Nanobody substitutions against an archaeal NifU domain protein

An isoleucine on one strand of the target stood out in the starting model, with two binder side chains against it and a third hydrogen-bonded to its backbone. The target was the NIF system FeS cluster assembly NifU C-terminal domain-containing protein from a Thermoprotei archaeon, and the binder was a 118-residue nanobody. All structures and binding effects here are model predictions, and experiments might show otherwise.

Target sequence: MRPNNCKASYGDRYEKNRASPNIMDALREKIERAIDIYNRYRAPEAIASLISIDNKKVIIKFKGPFCVGCGISDWIEDFKYVLLEEFGMDTEIMELKEVRNEDSRWIIAIFKLLNP

Starting nanobody: QVQLVETGGGLVQPGGSLKLSCAASGSLSSFDVVGWYRQAPGKQRELVATMSSDGGINSEDSVKGRFTISRDNAKNTVYLQMNSLKPEDTAVYYCNAIDLSEDAQEYWGQGTQVTVSS

The two are predicted to dock like this:
């Protein structure tokens, strides 16, 4: 089974032809694995997906029934702790924003990378 | 209210190329994230590539090396250059923009169809 934002495929697209450092690939892999762990334990109440990543911050979308309850920040903090406990990645939640849409709510969270 | 309009989709043979354009009715530089998503029939919409305001790029592994996201702020346009197209790339492609200012907003285009078939 593939995650929504990952596909297993082979090709000649190798990292040695890339201009960016291998550090970003390692960081991204950790974030993707953290998302898999989070979703394994928190879905379907909260489902995380990667929106954007750079060497300073990670933007994660959280969707699910947790958006209508109390304690929204605790659900987002759970992701921070997955990053720290499983991957040693220390982060700070910079922003927590509700995104207004038709019949559902998302939470967009920005995690500042303290020591990637 | 911002409107996003995609153009450039169409029918192309495997191995071909297409360049998608997304014209924004407002200032593109005000968005924290812009990007492209796609949805094949019977599947959930999935991220293809995003670009943060700082220039950070996130791309789905299956399109790395084949698809390149770029932007031209003067023209308020986001692009997706799609090379080495495969039948698996067949989908409706959507432009997306996220404004994380005080009242966070997410904007979607109406989509453009890309069909890769021999």
């Amino acid at each position: 089974m593939r995650p929504n934002n990952c596909k297993a495929s082979y090709g000649d697209r190798y990292e040695k032809n890339r201009a960016s450092p291998n550090i970003m690939d390692a960081l991204r892999e950790k974030i993707e694995r953290a998302i898999d762990i989070y979703n394994r334990y928190r879905a379907p109440e909260a489902i995380a997906s990667l929106i954007s990543i750079d060497n300073k911050k990670v933007i994660i979308k959280f969707k699910g029934p947790f958006c209508v309850g109390c304690g929204i920040s605790d659900w987002i903090e759970d992701f921070k702790y997955v990053l720290l406990e499983e991957f040693g990645m220390d982060t700070e939640i910079m922003e927590l924003k509700e995104v207004r849409n038709e019949d559902s709510r998302w939470i967009i969270a920005i995690f500042k990378l303290l020591n990637p | 209210q911002v409107q996003l309009v995609e153009t450039g989709g169409g029918l192309v043979q495997p191995g071909g190329s297409l360049k998608l354009s997304c014209a924004a009715s407002g200032s593109l530089s005000s968005f924290d994230v812009v990007g492209w998503y796609r949805q094949a029939p019977g599947k959930q919409r999935e991220l293809v590539a995003t670009m943060s305001s700082d220039g950070g790029i996130n791309s789905e592994d299956s399109v790395k090396g084949r698809f390149t996201i770029s932007r031209d702020n003067a023209k308020n346009t986001v692009y997706l250059q799609m090379n080495s197209l495969k039948p698996e790339d067949t989908a409706v492609y959507y432009c997306n923009a996220i404004d994380l200012s005080e009242d966070a907003q997410e904007y979607w285009g109406q989509g453009t169809q890309v069909t890769v078939s021999s």

Numbering runs sequentially along each chain and follows no antibody scheme. The isoleucine was target I51, met by binder V33, L47 and T50. CDR2 also reached target R28 on a helix, while CDR3 lay against target K97, N101, I108 and I110. Each round was compared with the template, meaning the best design up to that point.

Round 1 made the substitution Q105Y in CDR3, where the glutamine had no lasting contact with the target. The variant scored above the starting design and became the template. The tyrosine lay against target R100 and N101 and hydrogen-bonded to the backbone of N101 and E102. A broad ring with a polar tip probably suited this loop because it could both cover surface and bond to the main chain.

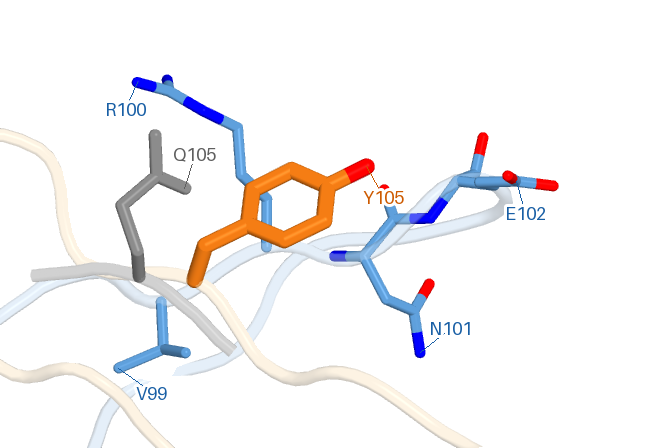
Q105Y, with the old side chain in gray, the new one in orange and target V99, R100, N101 and E102 in blue. The close-ups each come from a single predicted structure, whose polar contacts are dashed; only those that persist from model to model count as bonds in the text.

Round 2 tried A104I next door. The alanine rested on target V99 and shared a main-chain hydrogen bond with target R100. Isoleucine scored below the template. It held no stable contact, and binder Y105 lost its packing as well, suggesting that the branched side chain pushed this stretch of CDR3 away.

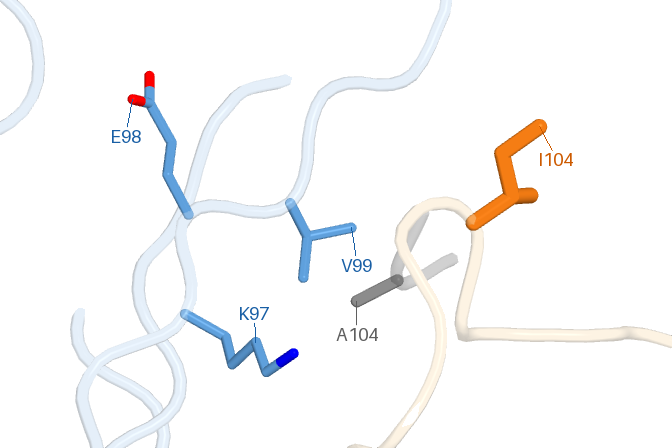
A104I beside target K97, E98 and V99.

In round 3, V33T changed a CDR1 valine that touched target I51 and S52. The result scored below the template. Threonine kept the contact with I51 but lost the other. The two side chains are similar in shape, so the likely cost was a hydroxyl replacing a methyl beside a hydrophobic patch.

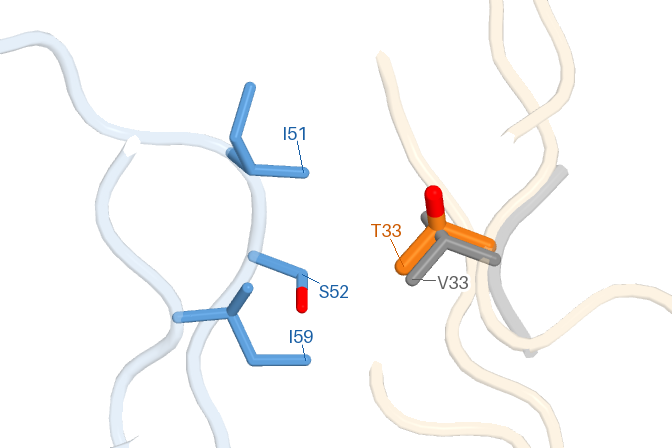
V33T near target I51, S52 and I59.

Round 4 replaced the same valine with tryptophan, V33W. It scored level with the template, and valine stayed. The indole kept both contacts and reached target I59 and I108, but the salt bridges from binder D54 to target K57 and from binder D61 to target R28 disappeared. Gains and losses may have cancelled.

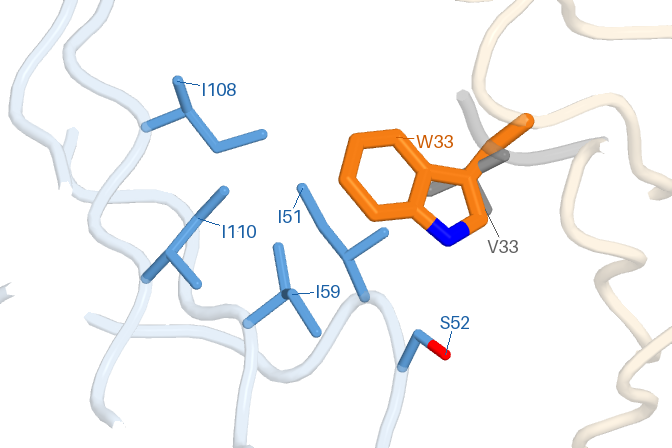
V33W among target I51, S52, I59, I108 and I110.

Y105E, in round 5, exchanged the tyrosine lying along target R100 to E102 for an acid. This scored below the template. Glutamate packed against R100 and formed a salt bridge with it, but gave up N101 and E102. One exposed charge pair was apparently worth less than the ring and its hydrogen bonds.

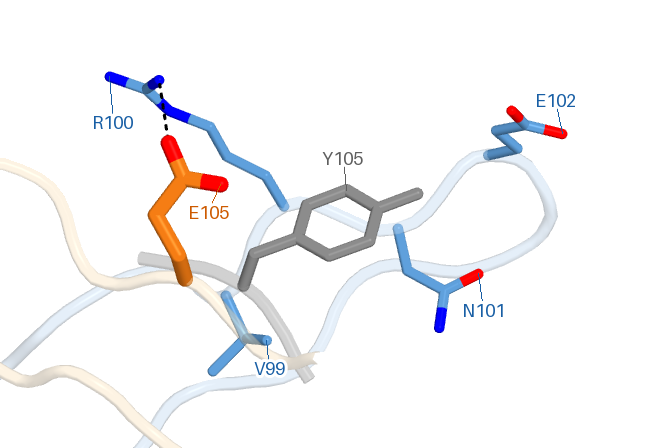
Y105E with target V99, R100, N101 and E102.

Round 6 put a short polar residue against the same target loop with Y105T. Threonine scored below tyrosine. It found no consistent partner, probably for lack of reach, so a hydroxyl on a short side chain was no replacement for one carried on a ring.

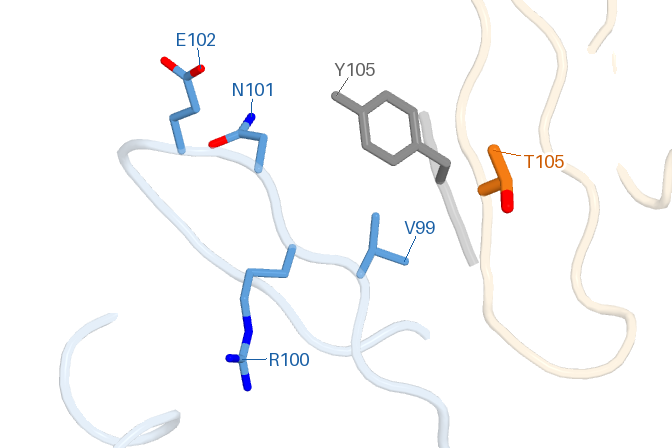
Y105T alongside target V99 through E102.

Round 7 introduced D103R at a CDR3 aspartate that formed a salt bridge with target R100. The reversal scored below the template. Two arginines now sat close together, and binder Y105 lost its packing and its bond to target E102. Repulsion plausibly unsettled the neighboring part of CDR3.

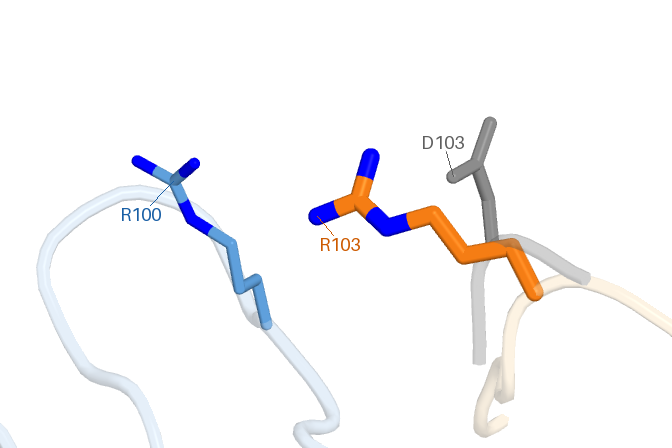
D103R and target R100.

In round 8, A104W replaced the alanine that sat on target V99 and bonded to the backbone of R100. The variant scored far below the template, and no reliable bound arrangement was predicted. There were thus no contacts to interpret, though an indole was probably much too large for a place where the two backbones met.

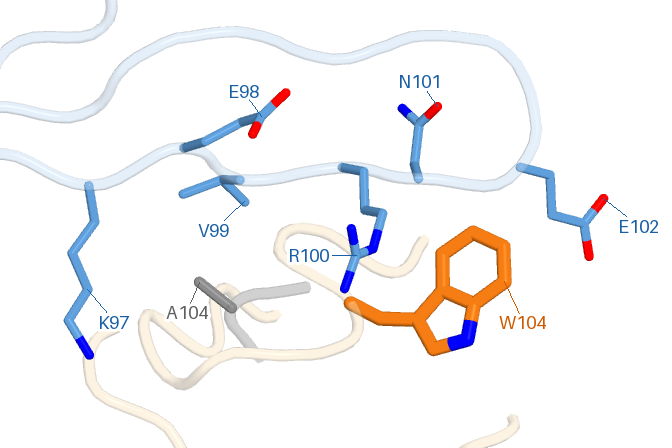
A104W laid onto the earlier design's pose, with target K97 through E102.

Round 9 tested A104Q, placing a flexible polar side chain in that spot by target V99 and R100. It scored below the template. Glutamine made no persistent contact, and binder S101 lost its backbone hydrogen bond to target K97. With branched, aromatic and polar replacements all trailing alanine, size seemed the common problem.

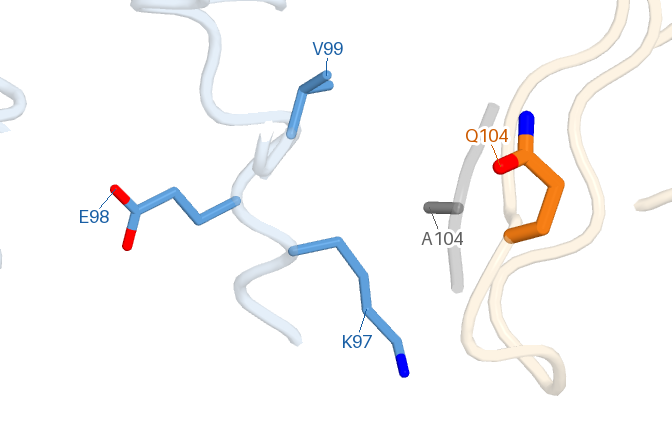
A104Q next to target K97, E98 and V99.

Round 10 made E106N in CDR3. The glutamate had a salt bridge to target K61, a main-chain hydrogen bond with R100, a hydrogen bond to N101 and packing against W106. Asparagine scored below it. The new residue touched target V99 and W106 but kept none of the polar bonds, which suggests that the charge or length of glutamate mattered. Fresh packing of binder Y37 and W108 on target W106 did not make up the difference.

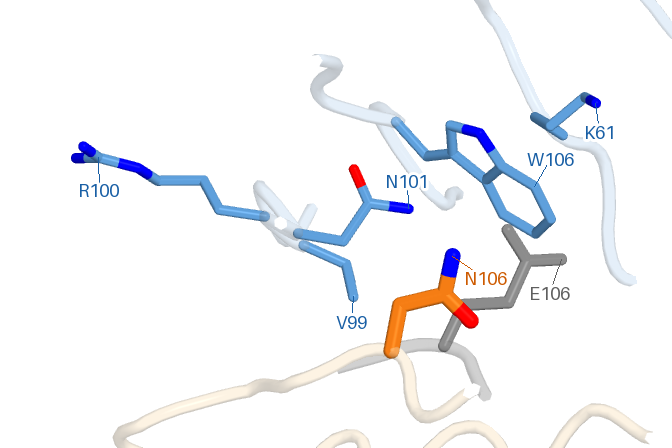
E106N amid target K61, V99, R100, N101 and W106.

Round 11 moved to CDR2 with N58T, where asparagine hydrogen-bonded to target R28 and touched I53. This design scored above the template and took its place, carrying Q105Y along. Threonine let go of R28, settled against target S52 and I53, and bonded to the backbone of I53. Its compact shape may have fitted the strand better, and a backbone group is generally a steadier partner than a mobile arginine side chain.

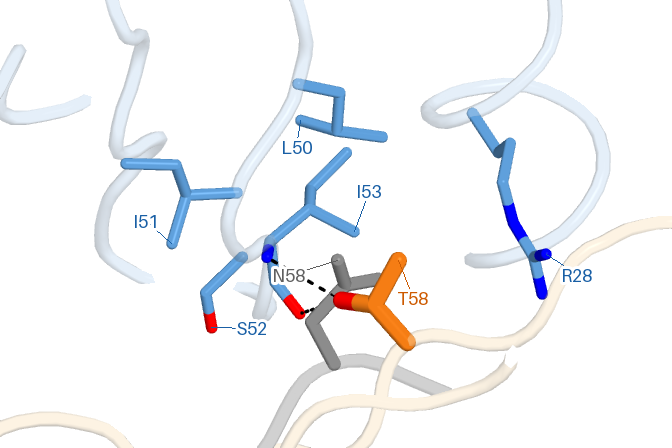
N58T with target R28 and L50 through I53.

In round 12, D54E lengthened a CDR2 aspartate that paired with target K57 while sitting near the like charge of the target's own D54. The variant scored about even with the template and was not kept. The salt bridge went and the two acids stayed close, but binder S52 gained a hydrogen bond to target D54, perhaps offsetting the loss.

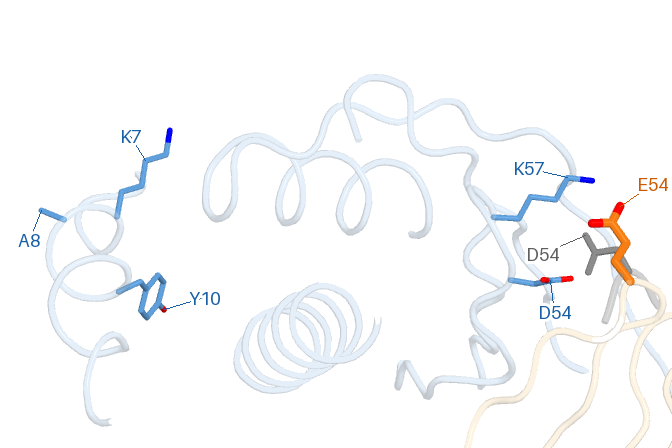
Binder D54E near target K7, A8, Y10, D54 and K57.

S53M, in round 13, altered a CDR2 serine with no regular target partner. It scored much the same as the template, so serine remained. Methionine found no partner either, and the position appeared to contribute little to the interface.

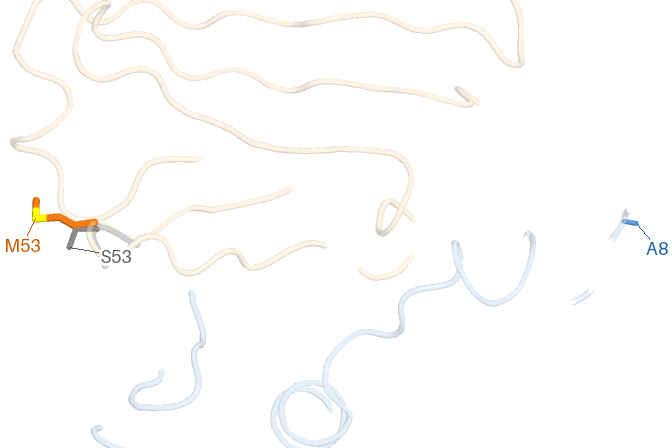
S53M and target A8.

Round 14 tried L100D in CDR3, where leucine leaned on target I108 and made a backbone hydrogen bond with K97. Aspartate scored far below the template. It only grazed K97 and no longer reached I108. Putting a charge at a hydrophobic contact was the likely cost, and a new salt bridge from binder D32 to target K97 did not repay it.

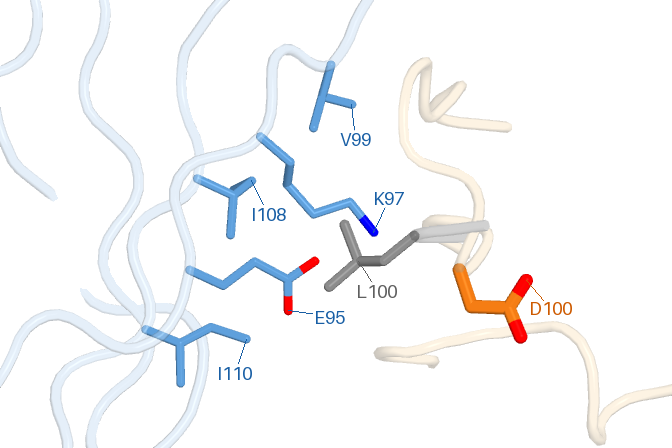
L100D among target E95, K97, V99, I108 and I110.

Round 15 made Y105D, removing the ring that covered target R100 and N101 and bonded to the backbone of E102. The design scored far below the template. Aspartate made no stable contact despite the nearby arginine, and binder E106 lost its hydrogen bonds to target R100 and N101. That spread to a neighbor may explain why the drop was larger than with glutamate.

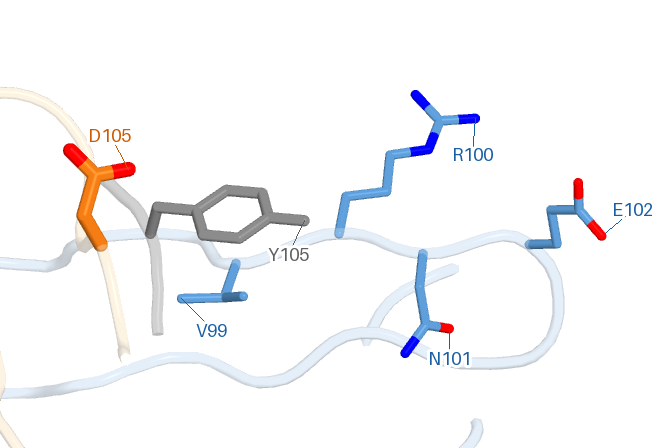
Y105D beside target V99 through E102.

In round 16, T50P replaced the CDR2 threonine that hydrogen-bonded to the backbone of target I51. Proline scored far below the template, and the nanobody could not be placed on the target with confidence. Proline has neither a hydroxyl nor a backbone NH, so it may have both removed the bond and distorted the binder's own strand.

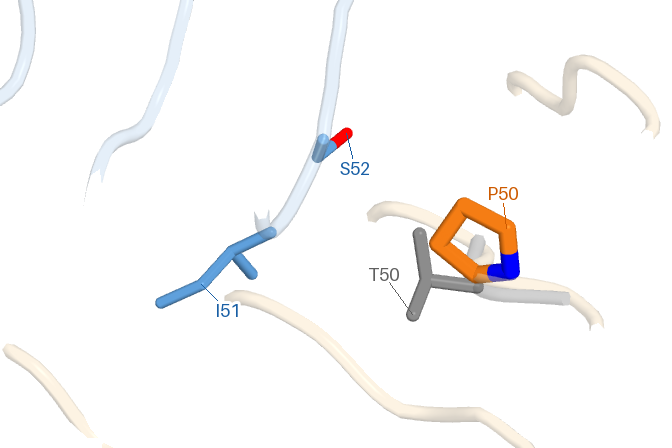
T50P laid onto the earlier design's pose, with target I51 and S52.

Round 17 brought a positive charge, Y105R, to the tyrosine's place along target R100 to E102. Arginine scored below the template. It sat near the like charge of R100 without the ring's packing or backbone bond, although binder D103 gained a salt bridge to R100. Since neither charge matched tyrosine here, fit to the loop probably mattered more than electrostatics.

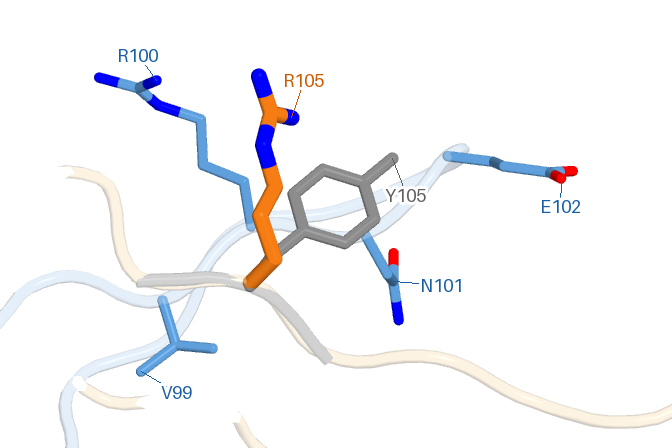
Y105R with target V99, R100, N101 and E102.

Round 18 used D54S to remove the binder acid lying near target K57 and D54. The variant scored on a par with the template and was not carried forward. The salt bridge and the repulsion vanished together, and binder S54 and S52 both hydrogen-bonded to target D54. The exchange seemed roughly neutral on this patch of mixed charge.

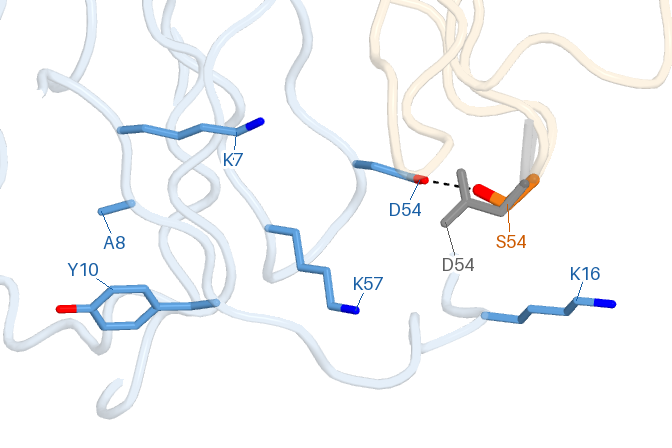
Binder D54S near target K7, A8, Y10, K16, D54 and K57.

Round 19 made S52T at a CDR2 serine that only brushed the target's S52. Threonine scored above the template and was kept. Its own contacts with target S52 and I59 were faint, but binder T58 gained a hydrogen bond to target S52, and binder E106 showed its salt bridge to target K61 again. The added methyl may have steadied CDR2, though the direct contacts did not explain the gain.

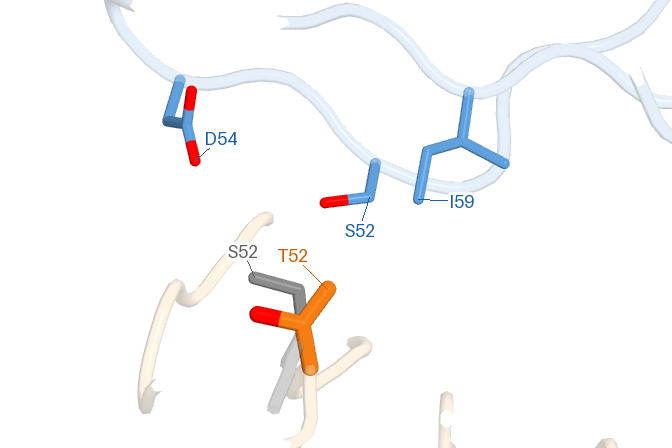
Binder S52T with target S52, D54 and I59.

The best design overall combined Q105Y, N58T and S52T. It scored far above the starting nanobody, and its interface was predicted with confidence.

Final nanobody: QVQLVETGGGLVQPGGSLKLSCAASGSLSSFDVVGWYRQAPGKQRELVATMTSDGGITSEDSVKGRFTISRDNAKNTVYLQMNSLKPEDTAVYYCNAIDLSEDAYEYWGQGTQVTVSS

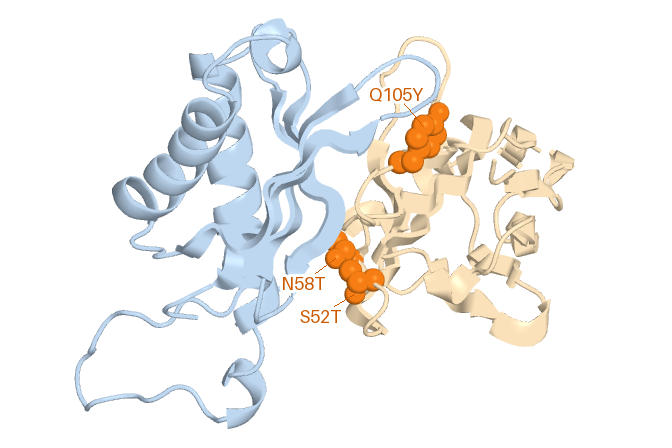
The whole final complex, with the target in pale blue, the binder in pale orange and the side chains that differ from the start as orange spheres.

The predictions favored a binder that held two stretches of this target, in good part through hydrogen bonds to their backbone. Along target I51 to I53, they favored threonines at binder positions 50, 52 and 58, with hydrophobic V33 and L47 covering I51. Position 33 tolerated tryptophan but fared worse with polar threonine, and proline at 50 was strongly disfavored. Binder positions 53 and 54 were indifferent to the substitutions tried.

Along target K97 to E102 and the neighboring W106 and I108, the predictions favored a CDR3 with hydrophobic leucine at 100, small alanine at 104, tyrosine at 105 to lie on the loop, and glutamate at 106 to reach target K61 and N101. The changes to avoid, for predicted binding, were an aspartate at binder position 100, extra bulk at 104, charged or small polar replacements at 105, a shorter neutral residue at 106, and an arginine facing target R100.